# A nanobody against ribosomal protein L21

The target was L21, a protein of the large (50S) ribosomal subunit, from Thermodesulfobium. The sequence used may represent a single domain.

Target sequence: MVYVLKIRGKEFLAAPGDKIKVPFIEGLSVGEKFVVENALVFDEEPEIRTSNVETLVEGSGKERTVIAFKYRPKKGYRNKKGNRQKFTLLRVSKI

Starting nanobody: QVQLQESGGGLVQAGGSLRLSCAASGNTSDDDSMGWYRQAPGKEREFVAAIVLPDFTHYADSVKGRFTISRDNAKNTVYLQMNSLKPEDTAVYYCASLFGGYWGQGTQVTVSS

In silico complex, binder last:
């Protein structure tokens, strides 16, 4: 069995028990449940089904962003510092 | 609005092969998860194959080992390679966006014995 979860506009492939790193979800605490609605379910059935999938919030953090430096003498051009992308860690519940 | 256009259908003898294409067009963001469905005369539309990023594929049991779904993201096109075709594969084949609810108009595949 595997799910396809759509979270904050992005798709994630996950099996029950997997941990996924998703775009940061404000207002969640470690240990809180987060339900992903209308996930695609791929199992032994010939049809693709949808289901709500429960996850557990396991943490959050920030990633390093790679900054492409581009120099132009007249403009004194320095690419903006990258903002570290915030993420939320979710563990997909076992059924 | 996104439009899906299937092509590559036709008449083929049993044991033969066809390759279907599904071209996506329009200005909206594409869904990453795409699928193929088929509908034979007098039957309900049934699932055939799906492809999900990064390259997860899923097949109906009746087509496993014979059909291969793939995509070219640069062309916004999904393919269905159909090998070892059987008369029971005769149907109108539709491509669909699994999250977005978009469907193509369908392409006829006819497999003669």
């Amino acid at each position: 069995m595997v799910y396809v979860l759509k979270i904050r506009g992005k798709e994630f492939l996950a099996a029950p028990g997997d941990k996924i790193k998703v775009p940061f979800i404000e207002g969640l605490s470690v240990g809180e449940k987060f339900v992903v609605e209308n996930a695609l379910v791929f199992d032994e059935e010939p049809e693709i089904r949808t289901s709500n999938v429960e996850t557990l919030v396991e943490g959050s953090g920030k990633e390093r962003t790679v900054i492409a430096f581009k120099y132009r003498p007249k403009k004194g051009y320095r690419n903006k510092k990258g903002n570290r992308q915030k993420f939320t860690l979710l563990r997909v519940s076992k059924i | 609005q996104v439009q899906l256009q299937e092509s590559g259908g036709g008449l083929v003898q049993a044991g033969g092969s066809l390759r279907l294409s599904c071209a996506a067009s329009g200005n909206t963001s594409d869904d990453d998860s795409m699928g193929w469905y088929r509908q034979a005369p007098g039957k309900e539309r049934e699932f055939v194959a799906a492809i999900v990023l990064p390259d997860f594929t899923h097949y109906a049991d009746s087509v496993k080992g014979r059909f291969t779904i793939s995509r070219d993201n640069a062309k916004n096109t999904v393919y269905l390679q159909m090998n070892s075709l059987k008369p029971e594969d005769t149907a109108v084949y539709y491509c669909a966006s699994l999250f977005g609810g978009y469907w193509g108009q369908g392409t006829q595949v006819t497999v003669s014995s």

The site lay on the target's strands, mixing hydrophobic V2, V4, L13, L40 and F42 with charged K6 and E11, while I48 sat in an adjoining loop. Numbering runs sequentially along each chain and follows no antibody scheme.

Every structure and effect below was computed by prediction, and none was measured. Each design added binder swaps to the best sequence so far, called the reference.

## CDR1 and CDR2 against the strands

The first design was L53V/F56W in CDR2, where L53 grazed target L13 and F56 lay on target V2, L13 and F42. Should the binder carry both, the prediction ran, its affinity would rise, so this became the reference. V53 packed on target E11 and F12, and W56 kept the old ring's partners. A broader ring may have covered the hydrophobic patch better, though either swap could have supplied the gain.

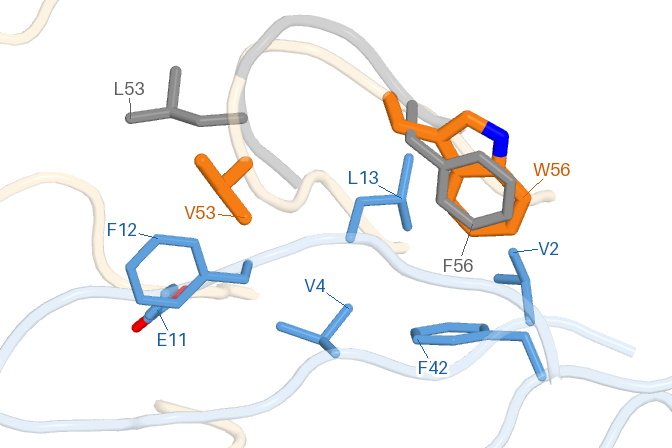
F56W and L53V beside target V2, E11, F12, L13 and F42, with old side chains gray, new ones orange and target residues blue. These views use one predicted model apiece and draw its polar contacts as dashes; the discussion ignores those that don't recur across predictions.

D30S/P54R changed a CDR1 and a CDR2 residue, neither in steady contact with the target. Where these swaps were made, predicted affinity climbed, and both were kept. The new residues made no lasting contact either, but binder V53 now reached target L13. The benefit may have come indirectly, through loop shape or charge.

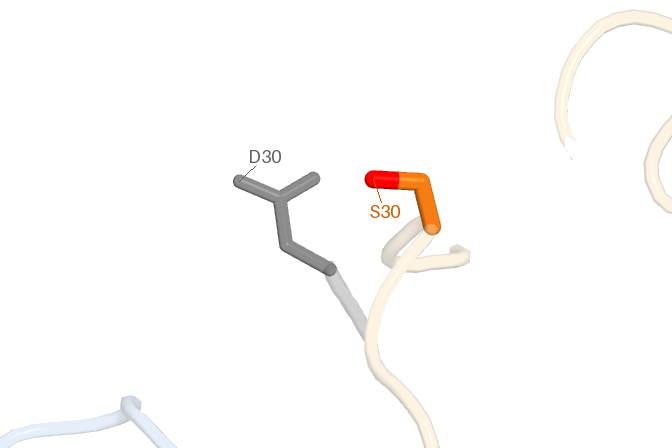
D30S, with no target residue near enough to draw.

Next came S33T/V52A. In CDR1, S33 hydrogen-bonded to target E11 through both backbone and side chain, while V52 in CDR2 rested on target V4 and F42. Predicted affinity went up, making this the new reference. T33 kept both bonds and added packing on target L40, plausibly through its extra methyl. A52 only brushed target V4 and L13, while binder A50 gained contact with F42 and V53 left E11.

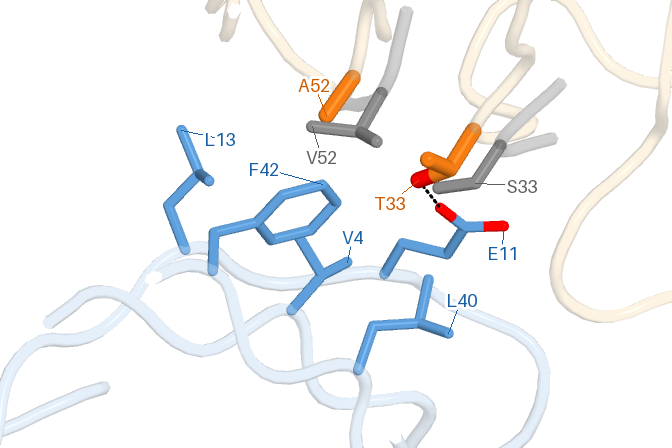
S33T and V52A with target V4, E11, L13, L40 and F42.

In D31M/V53L, the outgoing D31 of CDR1 skimmed target E11, and V53 packed on target F12 and L13. Binding-wise, the variant was predicted to be badly impaired, and it was dropped. M31 still skimmed E11, and L53 added E11 to valine's partners. These contacts did not explain the loss.

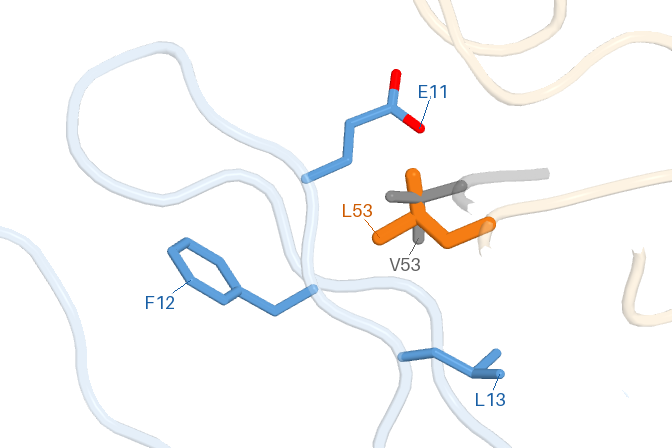
V53L beside target E11, F12 and L13.

D31G/T33D replaced the lightly engaged D31 and the threonine that bonded to target E11 and touched L40. Carrying them, the binder was expected to bind worse than the reference, which stayed in place. G31 had no steady partner, and D33 put a negative charge near E11. The pose shifted, bringing binder framework residues Y37 and R45 to target I48 and P46. Repulsion in place of hydrogen bonding was a likely cause.

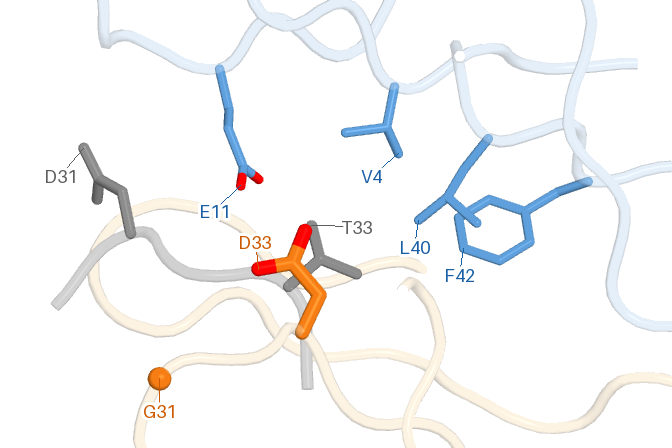
T33D and D31G with target V4, E11, L40 and F42.

A52L/V53D altered CDR2, where A52 brushed target V4 and L13, and V53 lay on F12 and L13. With this pair, affinity was forecast to fall steeply, so neither was kept. L52 packed on target V4 and E11, but D53 lost steady contact. A carboxylate probably suited the greasy surface poorly, and leucine may have crowded position 52.

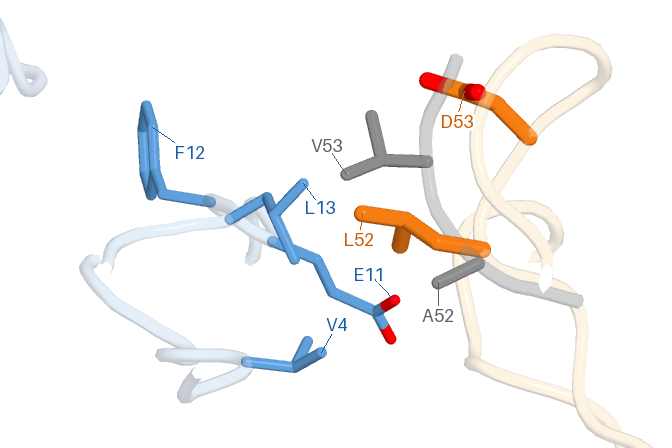
A52L and V53D near target V4, E11, F12 and L13.

V53L/W56F restored the starting residues in place of V53, on target F12 and L13, and W56, on target V2, L13 and F42. Here modelled affinity slipped, and the reference stood. Both replacements kept the same partners. Binder A50 lost target F42, while binder H58 gained hydrogen bonds to the target backbone at E45 and P46. The result echoed the first design, suggesting that valine and tryptophan together fitted better.

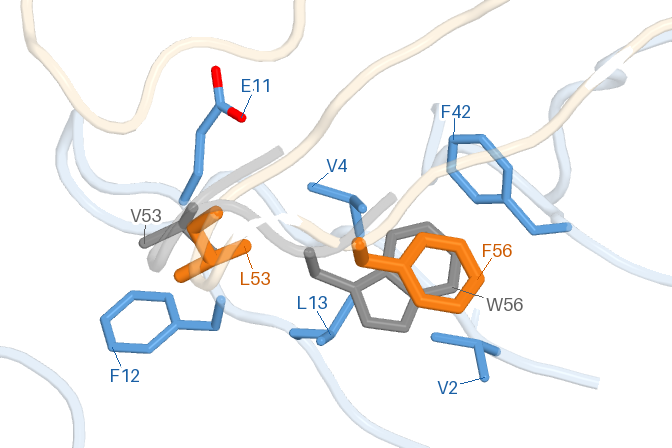
W56F and V53L against target V2, F12, L13 and F42.

## CDR3 and its neighbors across the site

L98M/F99I changed CDR3, where L98 touched target L40, and F99 spanned target V4, K6, E11 and L40. Predicted affinity stayed about the same, and the swaps were not adopted. I99 kept all of phenylalanine's partners, and M98 extended to target F42 and I48. Other hydrophobic side chains apparently served here, without the added reach paying off.

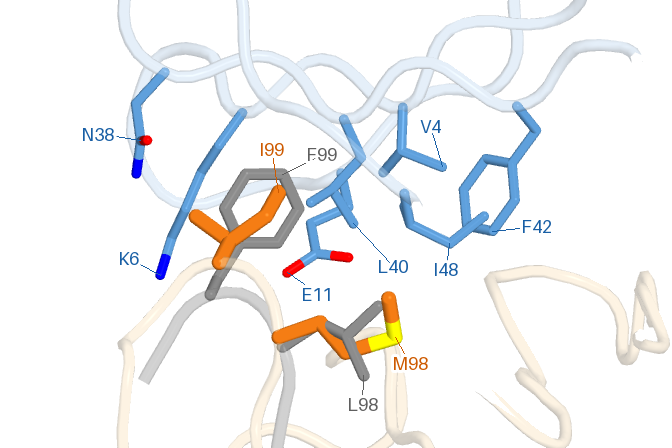
F99I and L98M with target V4, K6, E11, L40, F42 and I48.

D31K/W56E exchanged the aspartate at the edge of target E11 and the tryptophan covering V2, L13 and F42. Computed binding was severely impaired, and the design was set aside. No reliable pose emerged, so new contacts could not be read. Putting a charge in place of a large ring on a hydrophobic patch was the likelier culprit.

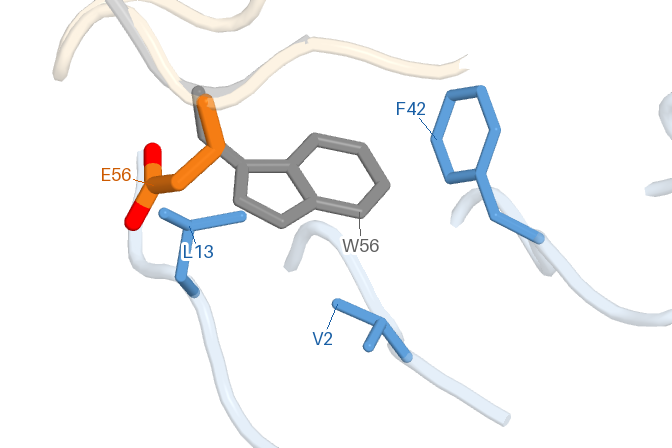
W56E laid onto the earlier design's pose, beside target V2, L13 and F42.

L98F/F99Q replaced the leucine on target L40 and the ring over V4, K6, E11 and L40. Carrying these, the binder was predicted to bind far worse than the reference, and both were discarded. Its placement on the target was uncertain. Polar glutamine may have weakened the packing at 99, and a rigid ring may have fitted poorly at 98.

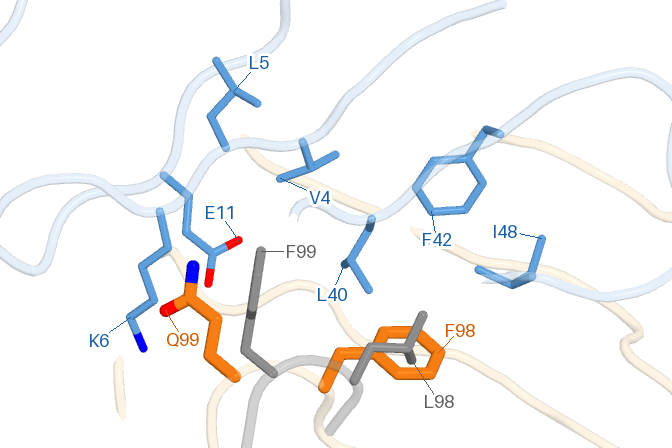
L98F and F99Q superimposed on the earlier pose, with target V4, K6, E11, L40 and F42.

T33I/F99W changed two residues that shared target E11 and L40, with T33 supplying the hydrogen bonds. Affinity was expected to fall sharply with these swaps, and they went no further. In a shifted pose, I33 packed on target V4 and E11 without bonding. W99 hydrogen-bonded to E11 and packed on K6, N38 and L40, but left V4. That new bond apparently could not offset the lost hydroxyl or added bulk.

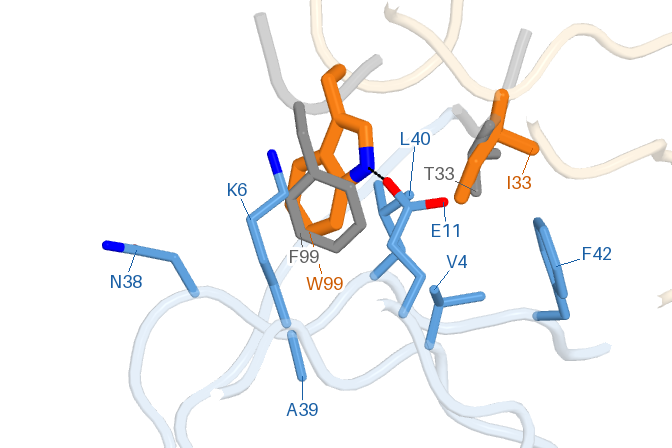
F99W and T33I among target V4, K6, E11, N38 and L40.

H58Q/L98S swapped a CDR2 histidine resting on target F42 and the CDR3 leucine on L40. Where both were made, predicted affinity plunged, leaving the reference unchanged. The complex could not be modelled with confidence. Either swap could have stripped cover from the hydrophobic strand surface.

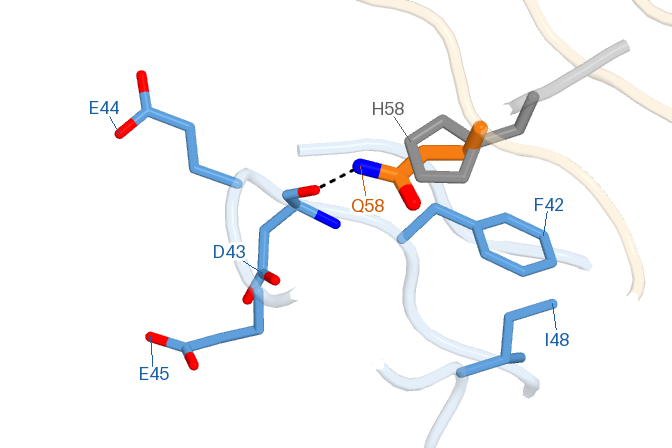
H58Q near target F42, D43, E45 and I48.

W56S/F99Y replaced the ring on target V2, L13 and F42 and the ring on V4, K6, E11 and L40. Predicted affinity went far down, and the pair was rejected. The pose moved, with S56 just grazing L13 and Y99 holding only K6 and L40. Serine was probably too small for its patch, and any cost of tyrosine's hydroxyl could not be separated out.

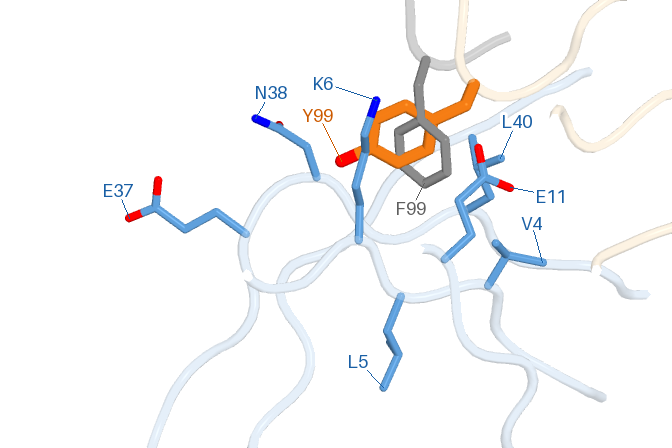
F99Y with target V4, K6, E11 and L40.

## Around target E11 and F42

T33A/A50V changed the threonine on target E11 and L40 and the CDR2 alanine against target F42. For binding, the model indicated a heavy impairment, so the reference was retained. A33 kept only the backbone bond to E11, while V50 still touched F42. Losing the hydroxyl and the L40 contact offered the simplest explanation, though crowding at 50 remained possible.

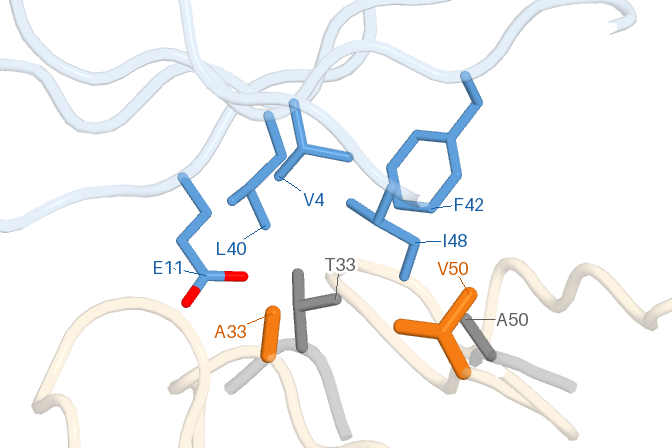
T33A and A50V with target V4, E11, L40 and F42.

In D31Q/F99L, the old residues were the aspartate skimming target E11 and the phenylalanine across V4, K6, E11 and L40. With both swaps, the binder was predicted to bind much like the reference, and did not replace it. Q31 stayed peripheral, and L99 packed only on E11 and L40. As with isoleucine, an aromatic ring at 99 seemed dispensable.

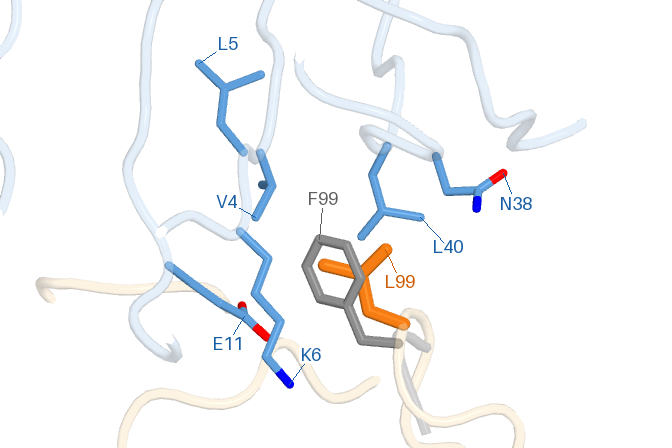
F99L beside target V4, K6, E11 and L40.

T33N/A52V replaced the threonine that bonded to target E11 and the alanine lightly touching V4 and L13. Should the binder carry these, its computed affinity would fall a long way, so they were left out. N33 kept a side-chain bond to E11 and contact with L40, but lost the backbone bond. V52 packed on target V4 and F42, while binder V53 lost F12 and F99 lost E11. The larger side chains may have disturbed a close fit.

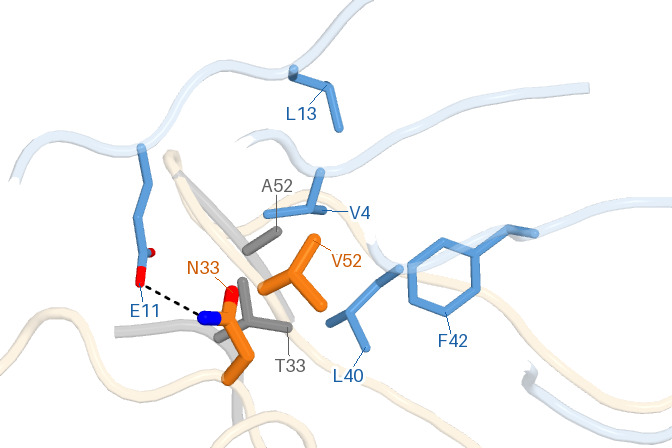
T33N and A52V with target V4, E11, L13, L40 and F42.

D32R/W56I changed a CDR1 aspartate lying near the like-charged target E11 and the tryptophan on V2, L13 and F42. Modelled affinity dropped steeply, and neither swap was carried forward. R32 packed on E11 and bonded to it through the backbone, and binder D31 formed a salt bridge with target K6. I56, however, held only L13. The lost aromatic cover probably outweighed the polar gains.

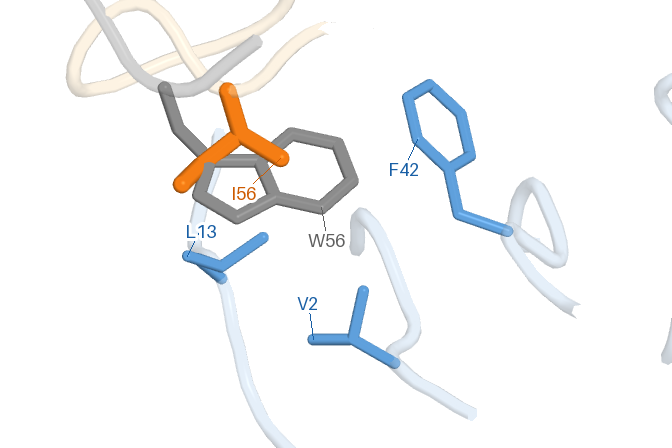
W56I against target V2, L13 and F42.

## The assembled interface

The best design overall carried D30S/S33T/V52A/L53V/P54R/F56W. It was predicted to bind far better than the start, with a confidently modelled interface.

Final sequence: QVQLQESGGGLVQAGGSLRLSCAASGNTSSDDTMGWYRQAPGKEREFVAAIAVRDWTHYADSVKGRFTISRDNAKNTVYLQMNSLKPEDTAVYYCASLFGGYWGQGTQVTVSS

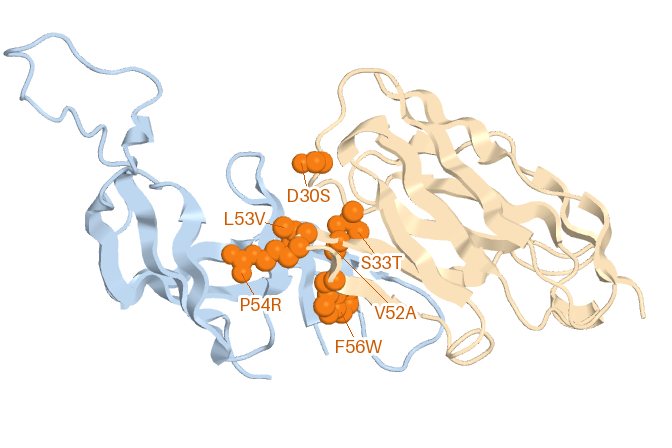
The whole final complex, target pale blue and binder pale orange, with side chains that differ from the start as orange spheres.

Since swaps always came in pairs, preferences at single positions remained inferences. The predictions favored threonine at binder position 33, bonding to target E11 and touching L40, and tryptophan at 56, covering target V2, L13 and F42. Between them they favored small alanines at 50 and 52 and a compact valine at 53 on target F12 and L13. Binder H58 and framework F47 completed the surface, on target F42 and I48.

In CDR3, the predictions favored moderately sized hydrophobic side chains over target L40 and its neighbors: leucine or methionine at 98, and phenylalanine, isoleucine or leucine at 99. They disfavored designs that put polar or charged residues on the hydrophobic contacts, shrank 56, enlarged 52 or 99, or gave up the hydroxyl at 33. Extra contacts were no guarantee of better predicted binding, and the favored design preserved hydrogen bonding to E11 within a closely fitted hydrophobic surface.